The target is a helix-turn-helix transcriptional regulator from Pyramidobacter piscolens.

Target sequence: MLEAKRVFSLRLRKARQAAGMTQRETAEALNMGVRHYQDLEAGRTLSSVGGIMSIADLFDLSTDYLLGRTNHI

Starting antibody Fv, with each chain numbered sequentially: VH: QVQLQQSGPELVKPGVSVKISCKASGYTFTDYVMYWVKQRPGQGLEWIGWIWPDDGLVKYNEKFKGKATLTADTSSSTASMQLSSLTSEDSAVYFCARPDPSNKFYWGQGTSVTVSS VL: DIVLTQSPASLAVSLGQRATISCRASESNSYFIPYKVNWYQQKPGQPPKLLIYRNSNLQSGIPARFSGSGSRTDFTLTINPVEADDVATYYCQQFIPTNFTFGSGTKLEIK

Co-folded model of the target and the binder:
């Protein structure tokens, strides 16, 4: 669980930066608050299943990649 | 200061492969994604893909899947792109480029690849 | 996929006058993300040089006669007044989550 939060937060940040988006822009695209998004990126919390799926869709990534089960997007 | 130094020009025959490199300095290589961009003579700019150097994660423009292979060597701070099965369509200048959080780009000087029989 | 269409493809402008270059993004995004554009100048044999980032921010070291405006799908680069050193090709560029896209390019000449 702690390892999953760490991998998720890192891969979320990398996806956002590769897409050229700010944290605020990403939070808006995901229909969530900026503070909540920042907590996800900082590894302070893990997203819901629905949130993980929305992030995967936004960035065209697999959920397995986001959760650290594979290194392939 | 951020610098991206690319390898020199390549003159190659059709059907072979070429590998071009982009050596980064002036920043922490593993902290930033590296983009690759193609520009044919007299044409516009076309995105090839990007790579995260820290774990080798890549994303390709669909047009370049199977053509380009992106790699990174963290010990030498060098990103590389291999172009396979070269044709005249692959004759171009290829750039590496590194974005920053404000969407600015630092560009390499470009590497000319010429495919001729 | 987002396509960036620039107009005109080429234009000729007298020294001291205004040049206006348009960039239009296709509307294929269901996420309501307010995409931003960068503007680049490119001279033959050189990599692109950043002029304007995120629609309207002037890059350090770029003269104030370059300006950018626009939002959503319609963006504009303005050069006023045009100088001889401005002969180049100009590109808009947009980050998007699934793709990194350049405009078709606009060649500026002095008439």
């Amino acid at each position: 669980m702690l390892e999953a939060k760490r991998v998720f937060s890192l891969r979320l940040r990398k996806a956002r930066q590769a897409a050229g988006m700010t944290q605020r822009e990403t939070a808006e695209a995901l229909n969530m608050g900026v503070r909540h998004y920042q907590d996800l990126e900082a590894g302070r919390t893990l997203s819901s299943v629905g949130g993980i799926m929305s992030i995967a869709d936004l960035f065209d990534l697999s959920t397995d990649y986001l959760l650290g089960r594979t290194n392939h997007i | 200061q951020v610098q991206l130094q690319q390898s020199g020009p390549e003159l190659v025959k059709p059907g072979v492969s070429v590998k071009i490199s982009c050596k980064a300095s002036g920043y922490t290589f593993t902290d930033y994604v590296m983009y690759w961009v193609k520009q044919r003579p007299g044409q516009g700019l076309e995105w090839i893909g990007w790579i995260w150097p820290d774990d080798g994660l890549v994303k390709y423009n669909e047009k370049f899947k199977g053509k380009a292979t992106l790699t990174a060597d963290t010990s030498s701070s060098t990103a590389s792109m291999q172009l396979s099965s070269l044709t005249s369509e692959d004759s171009a200048v290829y750039f590496c480029a590194r974005p920053d959080p404000s969407n600015k780009f630092y560009w390499g000087q470009g590497t000319s690849v010429t495919v001729s029989s | 996929d987002i396509v960036l269409t620039q107009s005109p493809a080429s234009l000729a402008v007298s020294l001291g006058q205004r040049a206006t270059i348009s960039c239009r993004a296709s509307e294929s995004n269901s996420y309501f993300i307010p995409y931003k554009v960068n503007w680049y100048q490119q001279k033959p044999g050189q990599p692109p040089k950043l002029l304007i980032y995120r629609n309207s921010n002037l890059q350090s070291g770029i003269p104030a006669r370059f300006s950018g405006s626009g939002s959503r799908t319609d963006f504009t680069l303005t050069i006023n007044p045009v100088e001889a050193d401005d002969v180049a090709t100009y590109y808009c560029q947009q980050f998007i989550p699934t793709n990194f896209t350049f405009g078709s390019g606009t060649k500026l000449e002095i008439k």

Every structure and outcome here comes from computation, and none from a binding experiment.

Problem. Heavy P99 in CDR-H3 has no steady contact, and light P34 in CDR-L1 grazes target E25. What do heavy P99L and light P34Y do together?

Solution. They are predicted to improve binding, and this variant becomes the running best. Light Y34 rests on target E28 and A29, while heavy L99 brushes Q17 and A18. Light P97 also trades target L58 for A19. The longer side chains probably cover more helix surface, though neither is tested alone.

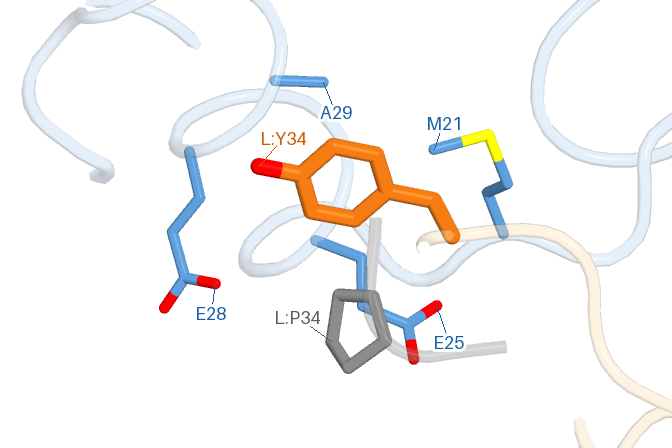
Light P34Y near target E25, E28 and A29, with the old side chain gray, the new one orange and the target blue. Throughout, dashed lines are the polar contacts of just the one model drawn; a bond that most other predictions lack is treated as absent in the text.

Problem. Heavy D55 in CDR-H2 forms a salt bridge with target K14. How does heavy D55N fare?

Solution. It is predicted to weaken binding sharply and is dropped. The model finds no reliable pose. Asparagine keeps the size but loses the charge, which suggests that the pairing with K14 matters.

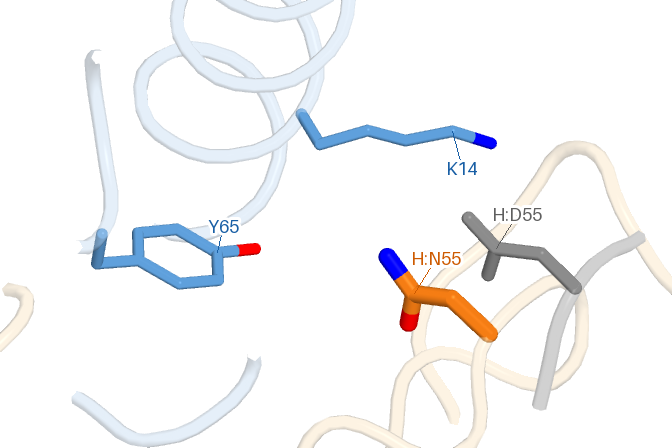
Heavy D55N beside target K14 and Y65.

Problem. Heavy D31 in CDR-H1 only skims target Q17. What follows from heavy D31Q?

Solution. The swap is predicted to be harmless but brings no gain, so D31 stays. Glutamine makes no lasting contact, as might be expected at the interface's edge.

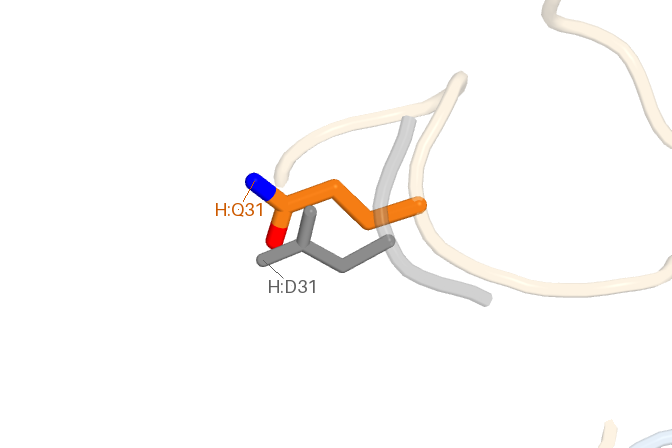
Heavy D31Q, with no target residue near enough to draw.

Problem. Heavy W52 lies against target K14 and Q17, heavy L57 against Y65, and heavy N103 touches G20 and hydrogen-bonds to its backbone. What about heavy W52Y, L57Y and N103T?

Solution. The predicted effect is negative, and the running best stands. Heavy Y57 adds target H72 and I73, but Y52 loses Q17, and T103 touches G20 without the hydrogen bond. The losses may outweigh the added packing.

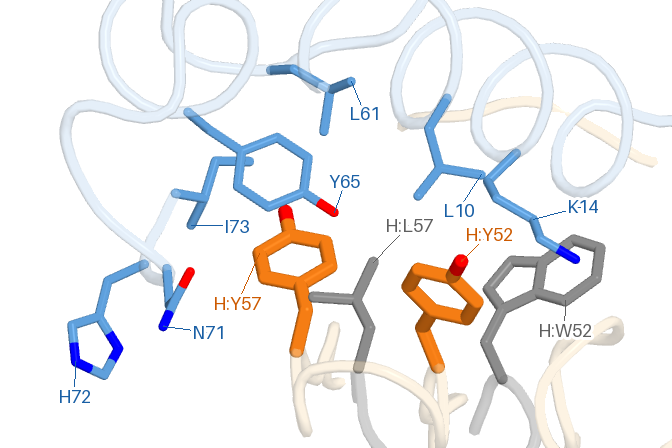
Heavy L57Y and W52Y among target K14, Y65, H72 and I73.

Problem. Heavy W50 packs against target A18 and I73, heavy D54 pairs with K14, and light Y34 covers E28 and A29. How do heavy W50M, heavy D54T and light Y34P change things?

Solution. By the model, this variant is far less likely to bind, and it is discarded. No dependable pose emerges. Aromatic surface and a negative charge vanish together, and either loss could be responsible.

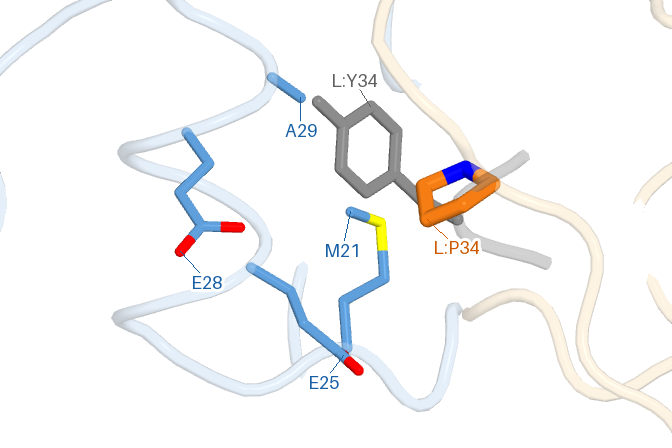
Light Y34P, overlaid on the earlier pose, near target E28 and A29.

Problem. Heavy W52 contacts target K14 and Q17, and light P97 in CDR-L3 contacts A19 and F59. What happens with heavy W52Q and light P97W?

Solution. The pair is predicted to be very harmful and is not kept. Docking becomes uncertain. Glutamine may offer too little flat surface to the long K14 side chain, or tryptophan may crowd CDR-L3.

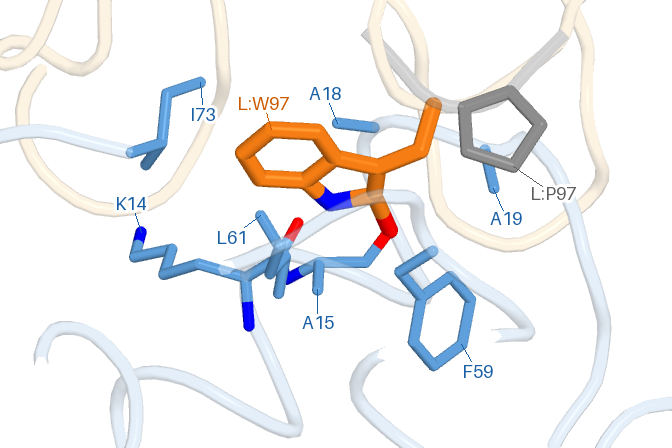
Light P97W among target A15, A18, A19 and F59.

Problem. Heavy V33 grazes target A18, light Y34 meets E28 and A29, and light F100 meets A18 and A19. Consider heavy V33Y, light Y34Q and light F100T: what is the effect?

Solution. They are predicted to impair binding severely, leaving the running best unchanged. The model cannot place the antibody with confidence. Tyrosine might not fit near A18, or the light Y34 ring may be missed, but the swaps cannot be separated.

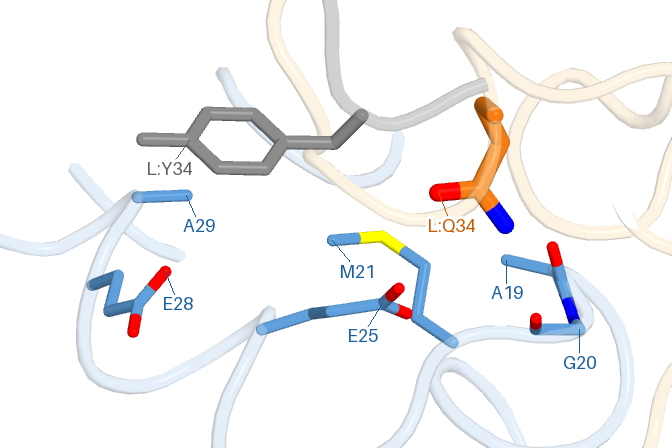
Light Y34Q, overlaid on the earlier pose, near target E25, E28 and A29.

Problem. Heavy Y35 hydrogen-bonds to the backbone of target A18, and heavy D54 forms a salt bridge with K14. Where do heavy Y35V and D54W lead?

Solution. The predicted effect is strongly negative, and both are set aside. No convincing complex results. Valine cannot supply that hydrogen bond, nor tryptophan the charge, so the variant plausibly loses polar anchoring on this helix.

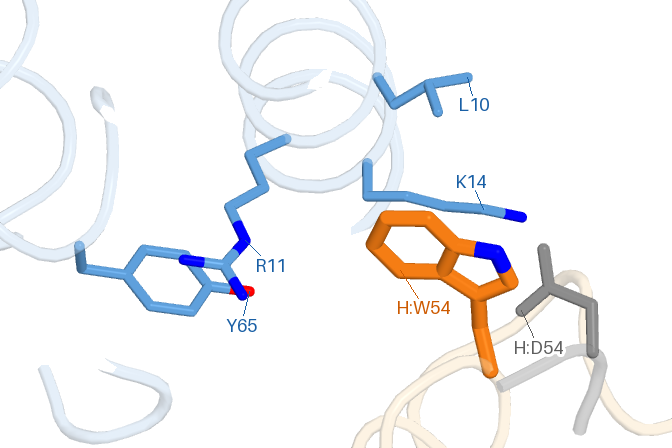
Heavy D54W near target L10, R11 and K14.

Problem. Heavy L57 touches target Y65, and light Y31 spans A29, D57 and L58. What comes of heavy L57P and light Y31P?

Solution. Binding is predicted to weaken greatly, so neither swap is retained. The pose is left unresolved. Proline offers less reach and restricts the backbone, which could distort either loop.

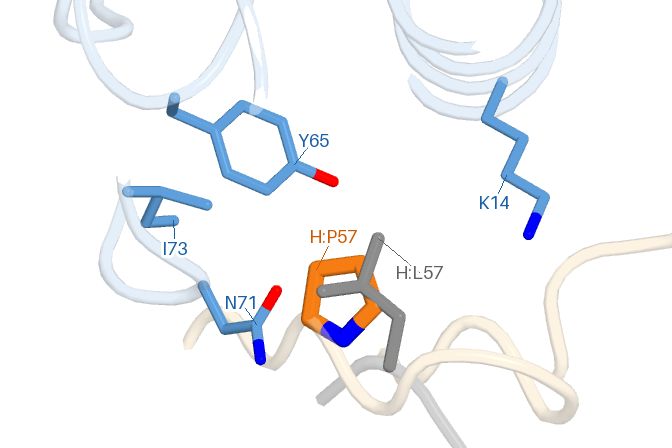
Heavy L57P near target Y65 and I73.

Problem. Heavy N103 bonds to the backbone of target G20, light Y31 lies on A29, D57 and L58, and light P97 on A19 and F59. How do heavy N103G, light Y31F and light P97G perform?

Solution. Together they are predicted to be helpful and give the new running best. Light F31 keeps the same partners without a hydroxyl. Heavy G103 merely brushes target G20, and light G97 brushes A19, M21 and L58. Heavy V33 and L99 now pack against target A18, and light I96 against M21. The glycines may let the loops settle closer, though no swap can claim the gain alone.

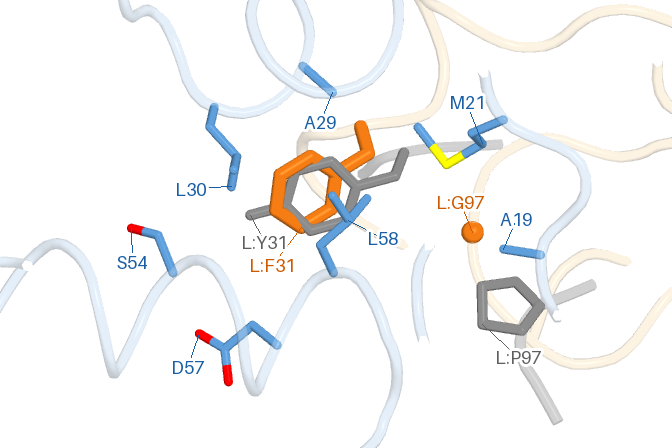
Light Y31F and P97G near target A19, M21, A29, D57 and L58.

Problem. Heavy D54 and D55 pair with target K14, and heavy K59 with D60. What results from heavy D54W, D55N and K59R?

Solution. This variant is less likely to bind, by the model, and is rejected. Heavy W54 packs against target K14, N55 hydrogen-bonds to Y65, and R59 keeps the D60 salt bridge while adding a backbone bond. The pose shifts: heavy V33 and W52 gain contacts around target A18, but heavy Y35 and W50 lose theirs. A pose can evidently survive D55N here, yet the new contacts seem a poor substitute for charge pairing with K14.

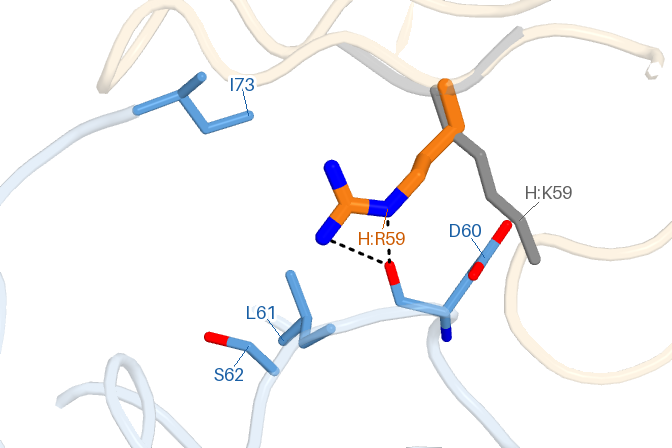
Heavy K59R near target D60 and I73, with the old binder overlaid on the new pose.

Problem. Heavy W52 lies on target K14 and Q17, light Y34 packs on E28 and A29 and bonds to the E28 backbone, and light F95 touches G20. What do heavy W52K, light Y34F and light F95H do?

Solution. They are predicted to impair binding heavily and are dropped. No trustworthy pose remains. Lysine could repel target K14, and phenylalanine lacks the tyrosine's hydrogen-bonding hydroxyl, but the cause is not isolated.

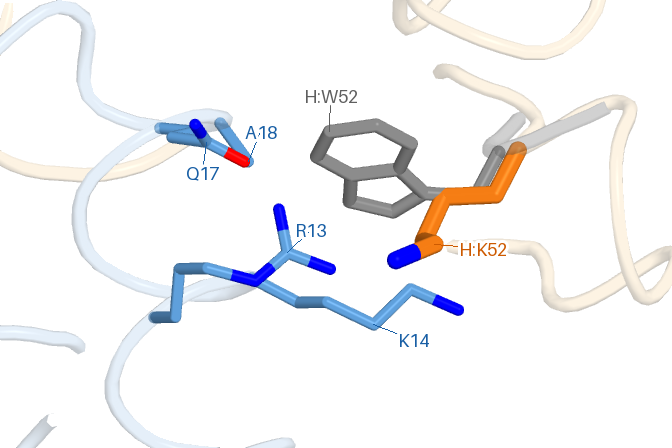
Heavy W52K, overlaid on the earlier pose, near target R13, K14 and Q17.

Problem. Light F100 in CDR-L3 rests against target A19. What is the effect of light F100A?

Solution. It is predicted to strengthen binding greatly and joins the running best. Alanine has no steady contact, and light I96 leaves target M21. However, light Y35 now packs against target L58 and bonds to its backbone, while heavy K59 gains a bond to the D60 backbone. Removing the ring probably lets other residues seat better. The earlier F100T came with other swaps, which may have masked any such benefit.

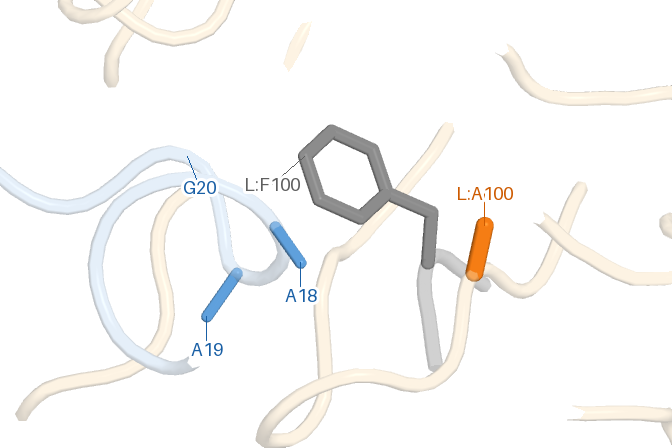
Light F100A near target A18, A19 and G20.

Problem. Heavy W52 packs against target K14 and Q17 and bonds to the K14 backbone, while light F95 contacts A19. How do heavy W52F and light F95L compare?

Solution. The predicted effect is neutral, so the running best is kept. Heavy F52 loses the hydrogen bond but covers target K14, Q17 and A18, and light L95 skims A18 through G20. Heavy L57 gains target K14 as heavy V33 loses A18. Nonpolar packing apparently compensates.

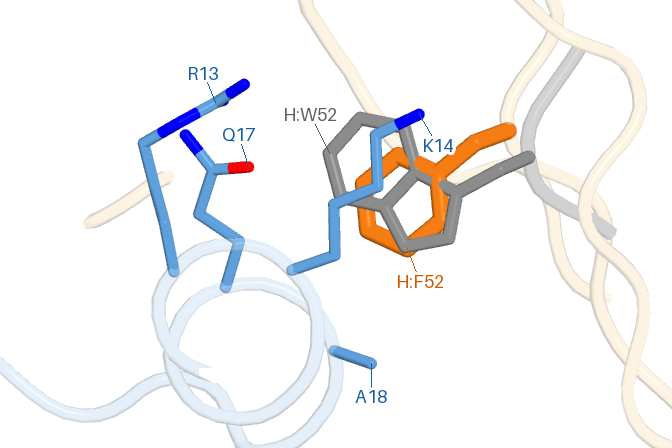
Heavy W52F beside target K14, Q17 and A18.

Problem. Heavy D100 in CDR-H3 makes no steady target contact. What does heavy D100G do?

Solution. It is predicted to be harmless, with no advantage, and is not adopted. Glycine makes no steady contact either, which probably explains the indifference.

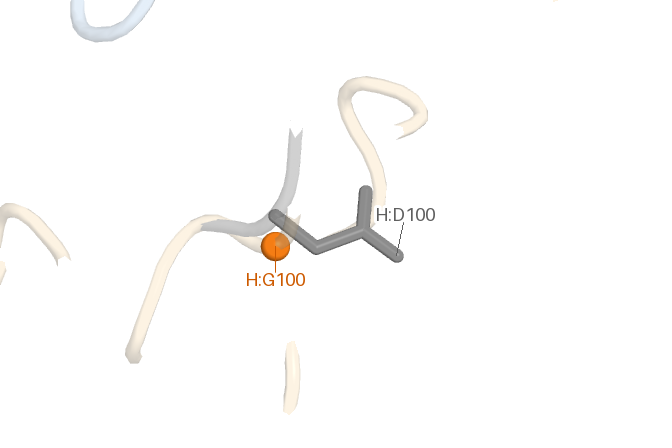
Heavy D100G, with no target residue close enough to show.

The best design overall carries heavy P99L and N103G with light Y31F, P34Y, P97G and F100A. It is predicted to bind far better than the start, with a confidently modelled interface.

Final sequence: VH: QVQLQQSGPELVKPGVSVKISCKASGYTFTDYVMYWVKQRPGQGLEWIGWIWPDDGLVKYNEKFKGKATLTADTSSSTASMQLSSLTSEDSAVYFCARLDPSGKFYWGQGTSVTVSS VL: DIVLTQSPASLAVSLGQRATISCRASESNSFFIYYKVNWYQQKPGQPPKLLIYRNSNLQSGIPARFSGSGSRTDFTLTINPVEADDVATYYCQQFIGTNATFGSGTKLEIK

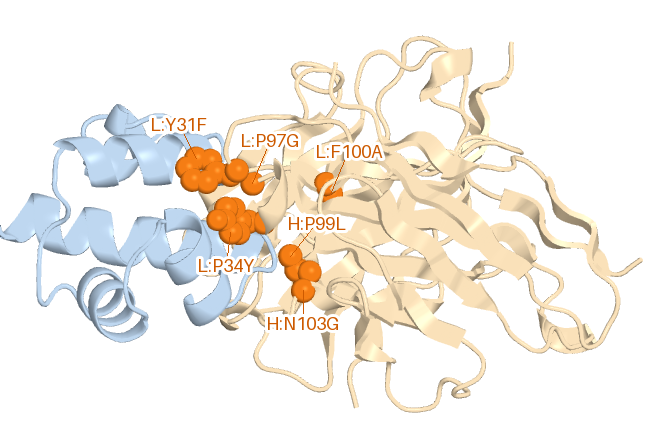
The final complex, with the target pale blue, the binder pale orange and the changed side chains as orange spheres.

The predictions favor acidic heavy D54 and D55 at target K14, with a nonpolar ring, tryptophan or phenylalanine, alongside at heavy 52. Around target A18, they favor nonpolar heavy V33, W50 and L99, plus the hydrogen bond from heavy Y35. Basic heavy K59 and light R54 complement target D60 and E25. Aromatic light F31, Y34 and Y35 cover the helix surfaces around target A29 and L58, while light T98 bonds to the F59 backbone.

They also favor small residues at light 100 and, on combined evidence, at light 97 and heavy 103. They argue against removing charge near target K14 and, less certainly because those swaps came in groups, against polar replacements at heavy 52, added bulk at heavy 33 or light 97, and proline at heavy 57 or light 31.